User: The target is a bacterial farnesyl diphosphate synthase, an enzyme of isoprenoid synthesis, and the binder is an 80-residue minibinder.

Target: MEVTAVDRITELKAEIEHALAAAVEDSPSCPPRLAEAIRYSLMAGGKRLRPTLTLLACEACGGSADDAMPAAVAVEMIHTYSLIHDDLPAMDDDDLRRGRPTNHKVFGEAMAILAGDALLTAAFEILAKNVRPGHIAAGCCADLAAAAGKCGMVGGQVADLEAETATDLDGNALESIHRRKTGALLTSAVVMGGRIANADAETLERLRVYGNSLGLAFQIADDLLDITGNADKMGKGVQKDSAHGKLTYPALYGIEASQAKAVALIEEARQAIAPLGEQGSSLDAIARFVVERDH

Starting binder: DSEAVRESLRKIKALAMRVFFDIDGKGDEEIIDEAVAEIDKVEASEAYKNSEEFKETLDQFINYLKVYVFDEDLKKKLIR

Predicted complex (target, then binder):
């Protein structure tokens, strides 16, 4: 990846961390334990990919990162709530996330549910209050709600849970699960950035294609890297996935077909944003690096 | 030789991007361990020791890894 693109992404990450900290500053009317539970998960660190893409998409369309920061914060709040709820005993039943106890292990299940609820609703409060003008704010709320909702991330989580007991998933079903569970929120992050820059409908559709193609390519490339790693890592990862009954794209179609699919998706993503020219160079750099291999 | 160093640098660059895309940080330890192994190979090479360009490129890639790793103990593995 070009030094200029990595430098910009690193600068934006620092601004995102500052904005997240400001968004969760204590309020006298917020119960202290709830505020603590929210901060525990939101400020636990992160790659900040989705908020970074929001800011880069806004800049690629001629807008400013400052104008898009409310949407970047909002998408990260949605992402964080989904992780809190996914870790619950009724869901994935995880005790650890990123090497730290999950939210419900520290604060209890009821507080974890309420912290996720608070993050979900705060995301829309921030969009409604801080995105201007009002019709852009409404458009961003619609983008995020559709992406996080019943036909997006939540619907994808349902499909993923049902797939845990299925024995006959095909590649179309696997793609549908990935596009909804993971890809929908990433796509909305990109589209909201363009909307805040007042991009036209054609440009917003190009950003949607970029986000959809990037998200699926990302998942396929990650699956491939696990398989093509050293024998110890490959054997360990394959055992773990087989024990949970998970299917991956390489497990269904093989390594070569999966590599070709990931490359084709990245080419589609790059072509979709090519009309943005030099302003889209950081988005283009991110797409290109998804398929880079370590040999 | 120089081609072996370039190959290892391509691997380190790919691992730095994989850290960025490892959103949950679940694979960070494995990624960093692989990166450190490749960094050690580069630093042992005479082609690397004799090239300011290779030194600058490696320093850049190490910095990218450090920026995106969650775990402070893993970051310490990258101190050179």

What is the site like?

Expert: The target offers hydrophobic helix residues, including V6, I9, L49, F218 and F289, alongside charged D7, K13, K47 and R98. All structures and binding outcomes here are computed, not measured.

User: Each round builds on the best design so far, the parent. Explain whether F70D gains or loses affinity compared with the start.

Expert: Neither; predicted affinity is conserved. The start has no reliable docked position. In the variant, binder loop residue D70 touches target G46 and hydrogen-bonds to its backbone, without a clear benefit. The start remains the parent.

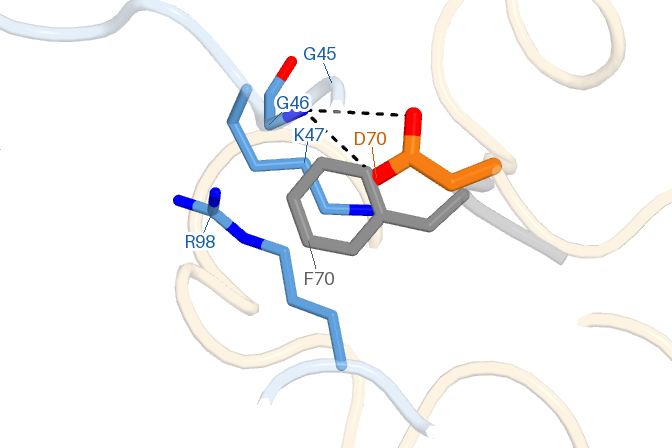
F70D near target G46, K47 and R98, with the old side chain gray, the new one orange and target residues blue. Throughout, dashed lines are the polar contacts of just the one model drawn; only those that persist from model to model count as bonds in the text.

User: Would you expect D28P to help the binder engage the target?

Expert: No, it is predicted to hinder engagement, and is dropped. Neither version docks convincingly, so contacts cannot explain this. Proline lacks a backbone NH and may disturb the binder's helix 2.

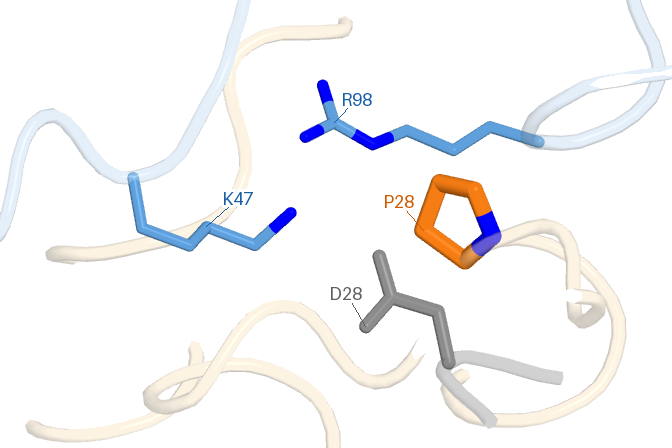
D28P near target K47 and R98.

User: Does F21L/Q60R/F70D hurt binding?

Expert: No, it greatly helps predicted binding and becomes the parent. The previously uncertain complex is now well defined. L21, on binder helix 1, rests against target F218 and F289, while R60, on helix 4, grazes target D7. D70 bonds to the target's G46 backbone and forms a salt bridge with its R98. Leucine plausibly suits that aromatic patch, but no substitution can take sole credit, and F70D alone makes little difference.

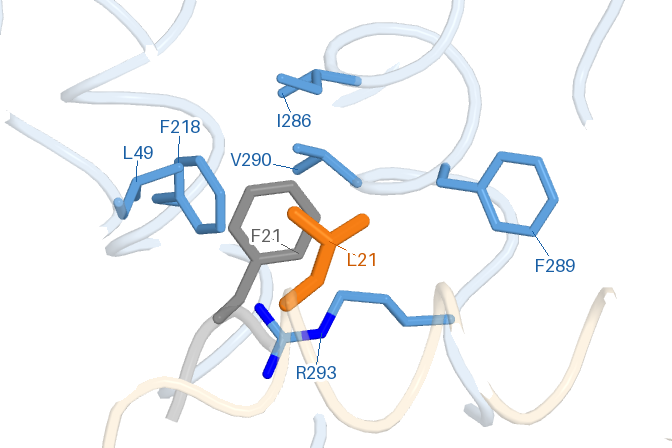
F21L among target F218, F289 and V290.

User: Quick question: does K13D make it bind better?

Expert: Yes, predicted binding goes up, and K13D is kept. On binder helix 1, lysine lies against target V3 and V6, whereas aspartate touches and hydrogen-bonds to target T4. A short acceptor may suit this spot just before a target helix. Other contacts shift too: binder A14 gains target F289, while binder Y68 trades target I9 and T10 for K47.

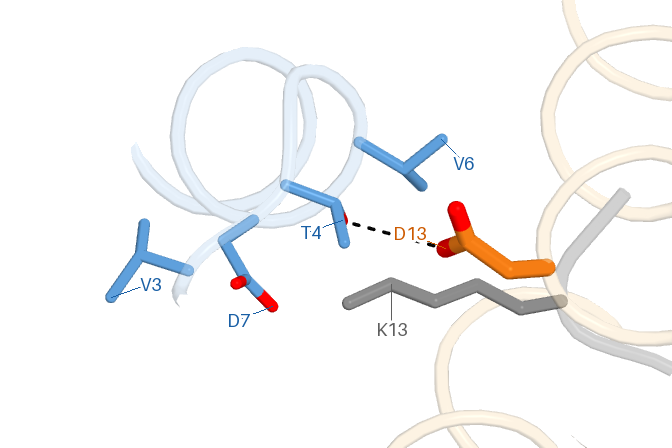
K13D beside target V3, T4 and V6.

User: Explain whether D28Y/R60L gains or loses affinity.

Expert: It loses much predicted affinity and is dropped. Binder D28 and R60 form salt bridges with target K47 and D7, respectively. Y28 still hydrogen-bonds to K47, and L60 lies against target V6 and D7, but both charge pairs disappear, as do the contacts of binder V19 and F20 with K47. Losing the charges probably matters, though their shares cannot be separated.

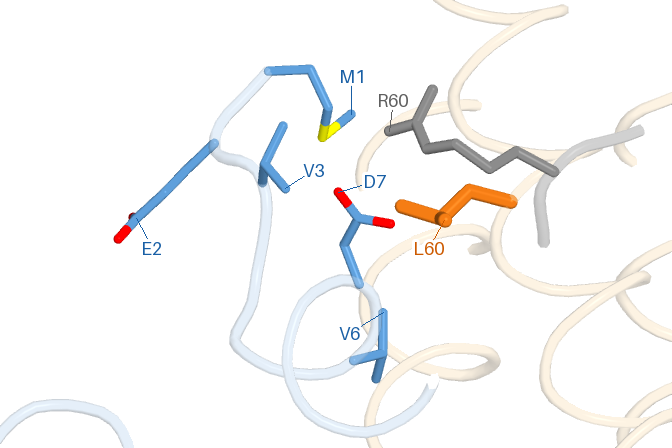
R60L near target V6 and D7.

User: Would you expect R60K to help engagement?

Expert: No, predicted engagement seems unaffected. Lysine preserves arginine's salt bridge to target D7, suggesting that either positive side chain serves. The parent keeps R60.

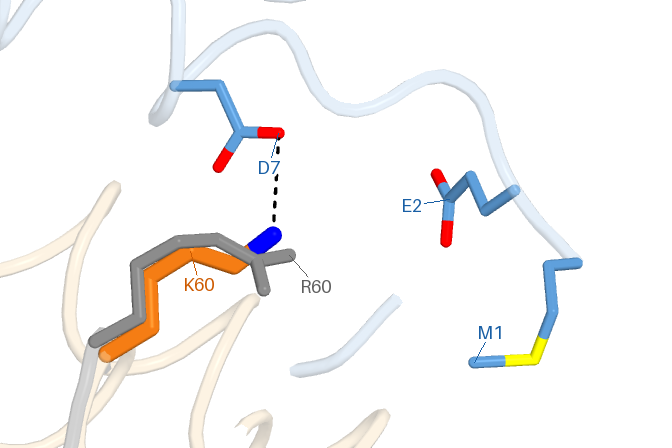
R60K near target M1, E2 and D7.

User: Does I23E hurt binding?

Expert: No, modelled binding is essentially unchanged. This binder loop residue exchanges packing against target K47 and L49 for a salt bridge with target R50. The gain may offset the loss, and I23 stays.

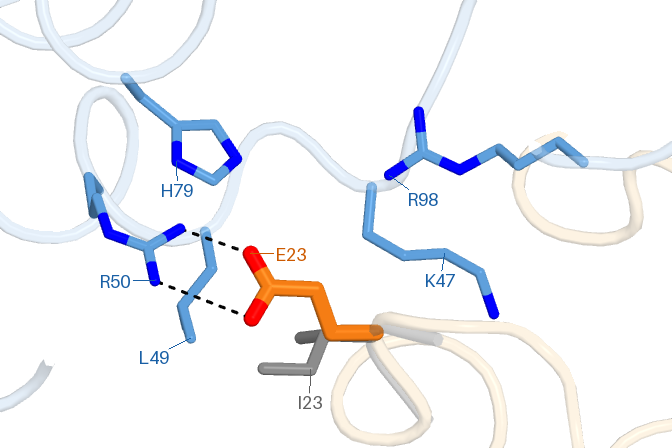
I23E near target K47, L49 and R50.

User: Does A14Y make it bind better?

Expert: No, it is predicted to bind worse, so A14 stays. On binder helix 1, alanine touches target F289. Tyrosine also reaches target E292 and H295 and bonds to the backbones of E292 and R293. These added contacts do not explain the loss; perhaps the bulky ring is costly to accommodate.

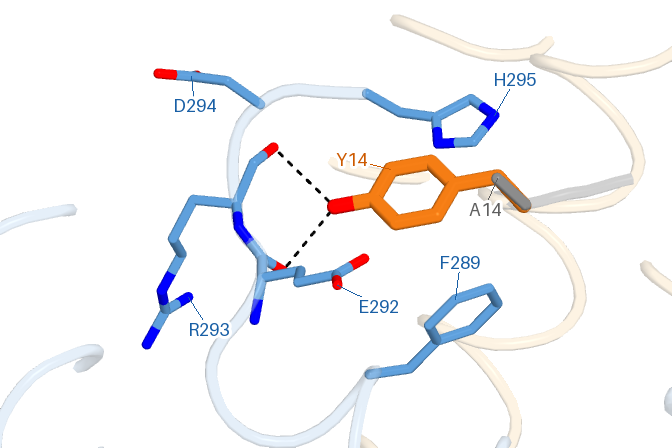
A14Y near target F289, E292, R293 and H295.

User: Does R18K/L21Y/I23L gain or lose affinity?

Expert: It loses predicted affinity heavily and is discarded. In the parent, R18 meets target R293, L21 nestles among target F218, F289 and V290, and I23 touches target K47 and L49. The variant cannot be placed reliably. Tyrosine may be too large for leucine's niche, but the accompanying substitutions could contribute.

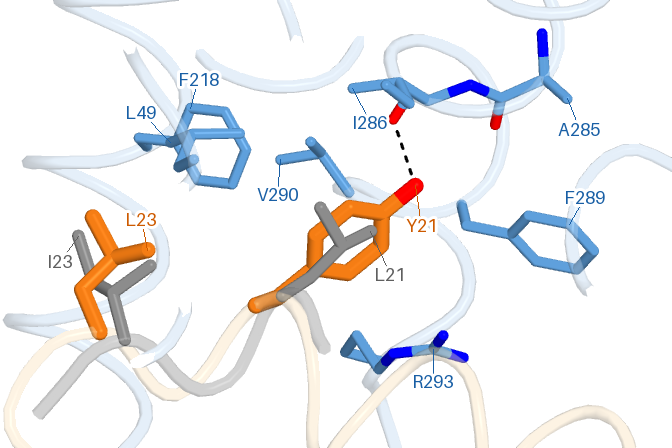
L21Y and I23L near target L49, F218 and F289.

User: Would you expect M17V/F20E/Y64V to help engagement?

Expert: No, it is expected to hinder engagement severely, so the parent stands. Binder M17 covers target V6, I9 and F289; binder F20 meets target I9, K47, L49, T52 and I286; and binder Y64 hydrogen-bonds to target D7. The variant has no dependable docked arrangement. Shrinking side chains while putting a charge against a largely hydrophobic surface is a plausible joint cause.

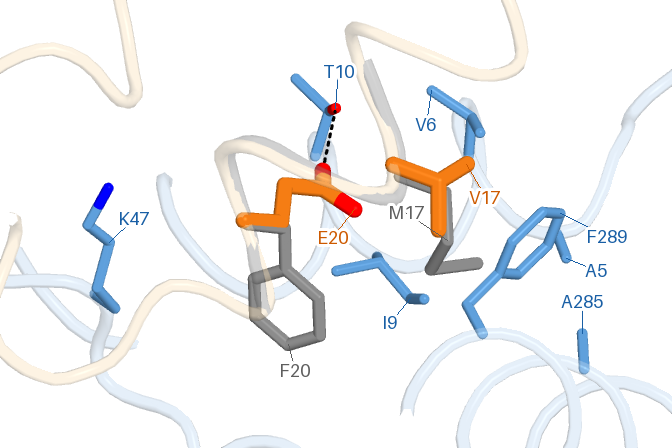
M17V and F20E near target V6, I9, K47 and F289.

User: Does Y64N hurt binding?

Expert: No, it helps predicted binding and is carried forward. On binder helix 4, tyrosine lies against target V6, D7 and T10, hydrogen-bonding only to D7. Asparagine bonds to both D7 and T10, and binder T57 and R60 gain bonds to the target's M1 backbone. The compact amide may let this helix settle more snugly.

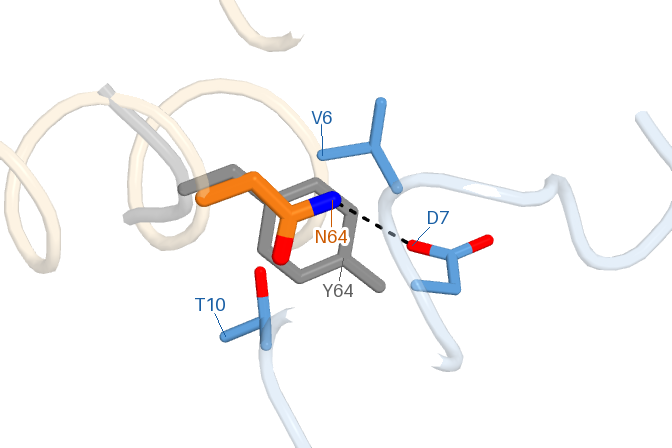
Y64N beside target V6, D7 and T10.

User: Quick question: does F20Q/D24E improve binding?

Expert: No, predicted binding is worse, and the pair is dropped. Of binder F20's broad contacts, glutamine retains only target I9, and binder M17 loses target I286. In the binder loop, D24 sits near the like-charged target D222, which E24 only skims. A polar amide may suit the hydrophobic surface poorly, but neither substitution is isolated.

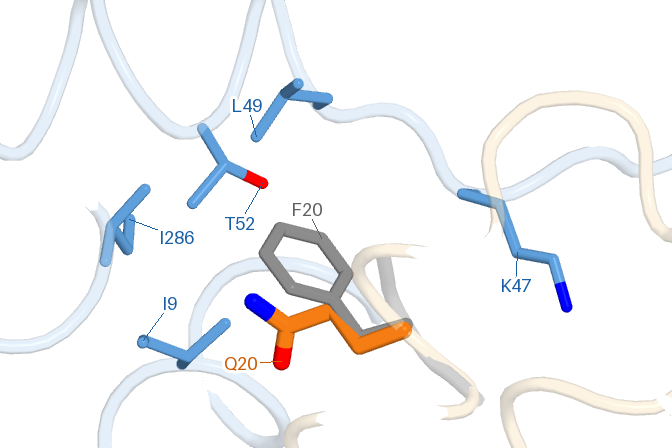
F20Q near target I9, L49 and I286.

User: Explain whether R6L/Y68L gains or loses affinity.

Expert: It gains predicted affinity and becomes the parent. On binder helix 1, R6 hardly reaches target M1, whereas L6 packs against it, a sensible hydrophobic pairing. On helix 4, Y68 packs against target I9, T10, K13 and K47, with hydrogen bonds to I9 and K47; L68 merely brushes them. Meanwhile, binder F61 gains target M1, and binder D70 adds a salt bridge to target K13. These gains may outweigh the lost tyrosine contacts, though credit belongs to the pair.

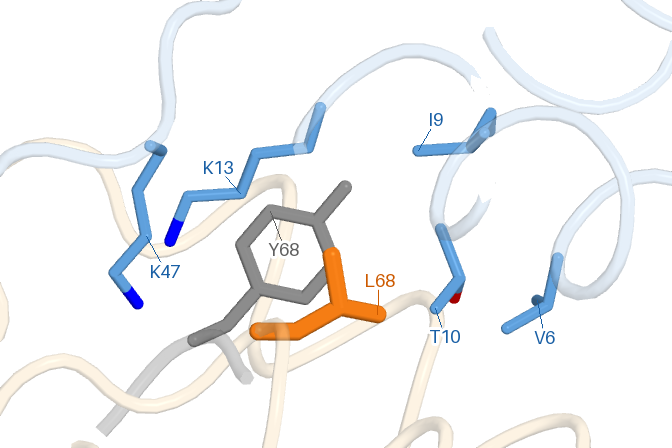
Y68L near target I9, T10, K13 and K47.

User: Would you expect F20T to help engagement?

Expert: No, engagement seems unaffected in the prediction, and F20 stays. Threonine only grazes target I9, K47 and L49, where phenylalanine packs broadly. A new backbone hydrogen bond from binder L68 to target K13 might compensate, but the contacts leave this tolerance largely unexplained. The ring appears dispensable in this parent.

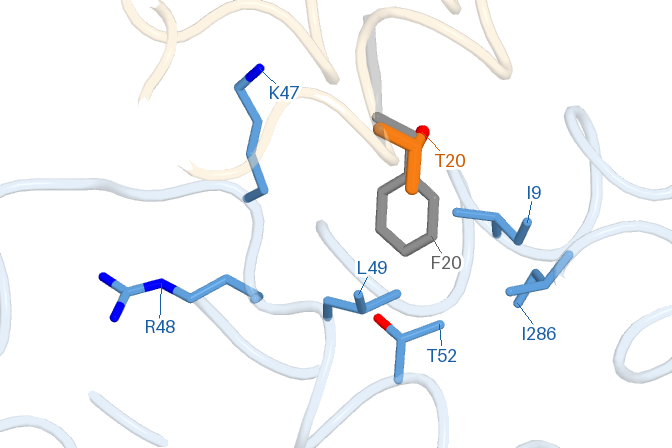
F20T near target I9, K47 and L49.

User: Does G25E hurt binding?

Expert: No, computed binding is essentially unchanged, so G25 stays. The binder's loop glycine scarcely meets target K47 and R98, while glutamate leans on K47 and forms a salt bridge with R98. The cost of shedding water or losing glycine's flexibility may cancel that gain.

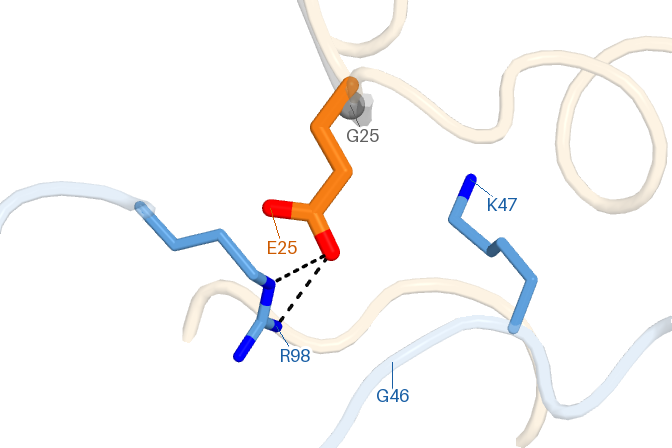
G25E near target K47 and R98.

User: Does E53L/L68M make it bind better?

Expert: No, predicted binding stays about the same, and neither is kept. On binder helix 4, position 53 remains at the fringe of target M1. M68 packs against target I9 and T10 more fully than leucine does, with no evident net benefit.

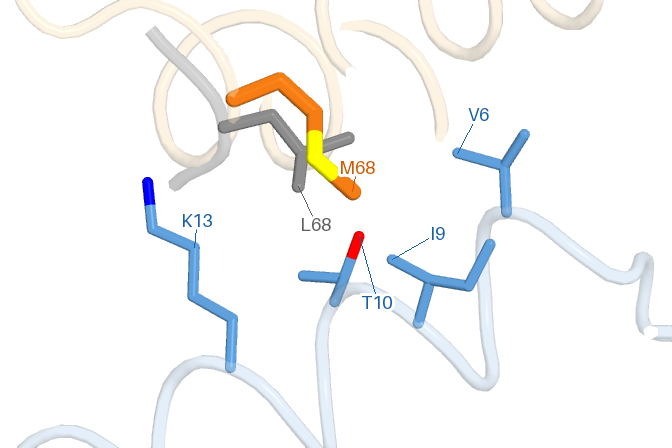
L68M near target I9 and T10.

User: Explain whether D22N/I23E gains or loses affinity.

Expert: Neither; predicted affinity is conserved, and the parent stands. Binder loop position 22 bonds to target K47 through its own backbone, which may explain its tolerance. I23 touches target L49 and F218 and makes a backbone hydrogen bond to target R98. Of these, E23 retains only L49, but it adds a salt bridge to target R50.

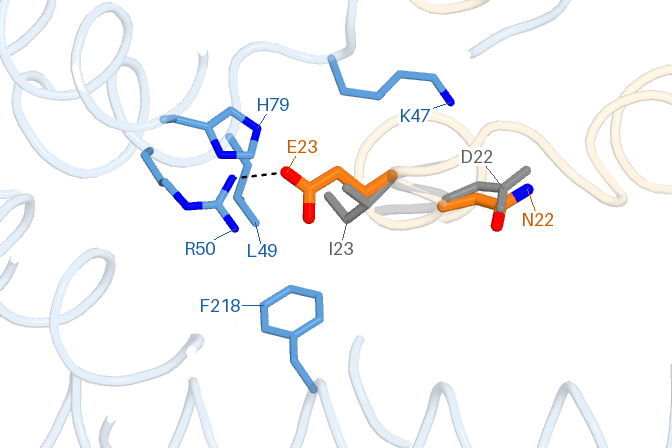
D22N/I23E near target K47, L49 and R50.

User: Which design is best overall?

Expert: The variant carrying R6L/K13D/F21L/Q60R/Y64N/Y68L/F70D has a confidently modelled interface and is predicted to bind far better than the start.

Its sequence: DSEAVLESLRKIDALAMRVFLDIDGKGDEEIIDEAVAEIDKVEASEAYKNSEEFKETLDRFINNLKVLVDDEDLKKKLIR

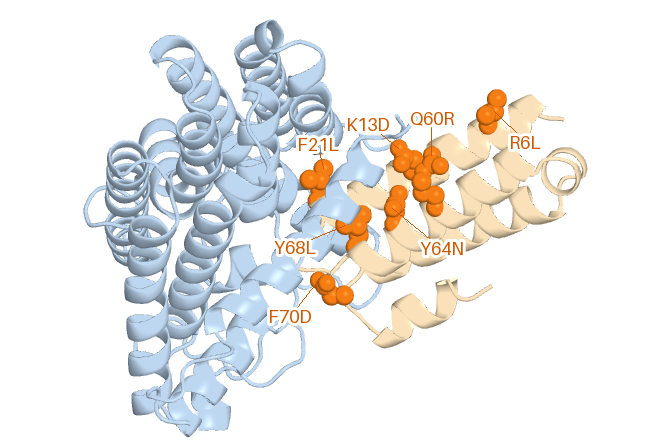
The whole final complex, with the target pale blue, the binder pale orange and side chains that differ from the start as orange spheres.

User: What does this target want from a binder?

Expert: The predictions favor a hydrophobic face on binder helix 1: L21 against target F218, F289 and V290, M17 against target V6, I9 and F289, and L6 against target M1. Binder F20 extends that face, though threonine is tolerated.

Around it, they favor short hydrogen-bonding side chains, with binder D13 at target T4 and binder N64 at target D7 and T10. Complementary charges complete the interface: binder arginine or lysine at 60 for target D7, binder D28 for target K47, and binder D70 for target K13 and R98. Adding salt bridges from binder positions 23 or 25 brings no clear gain.

On the binder, the predictions disfavor tyrosine at 14 and proline at 28. With less certainty, since the evidence comes from combined substitutions, they also disfavor aromatic rings at 21, glutamate or glutamine at 20, and removing the charges at 28 and 60.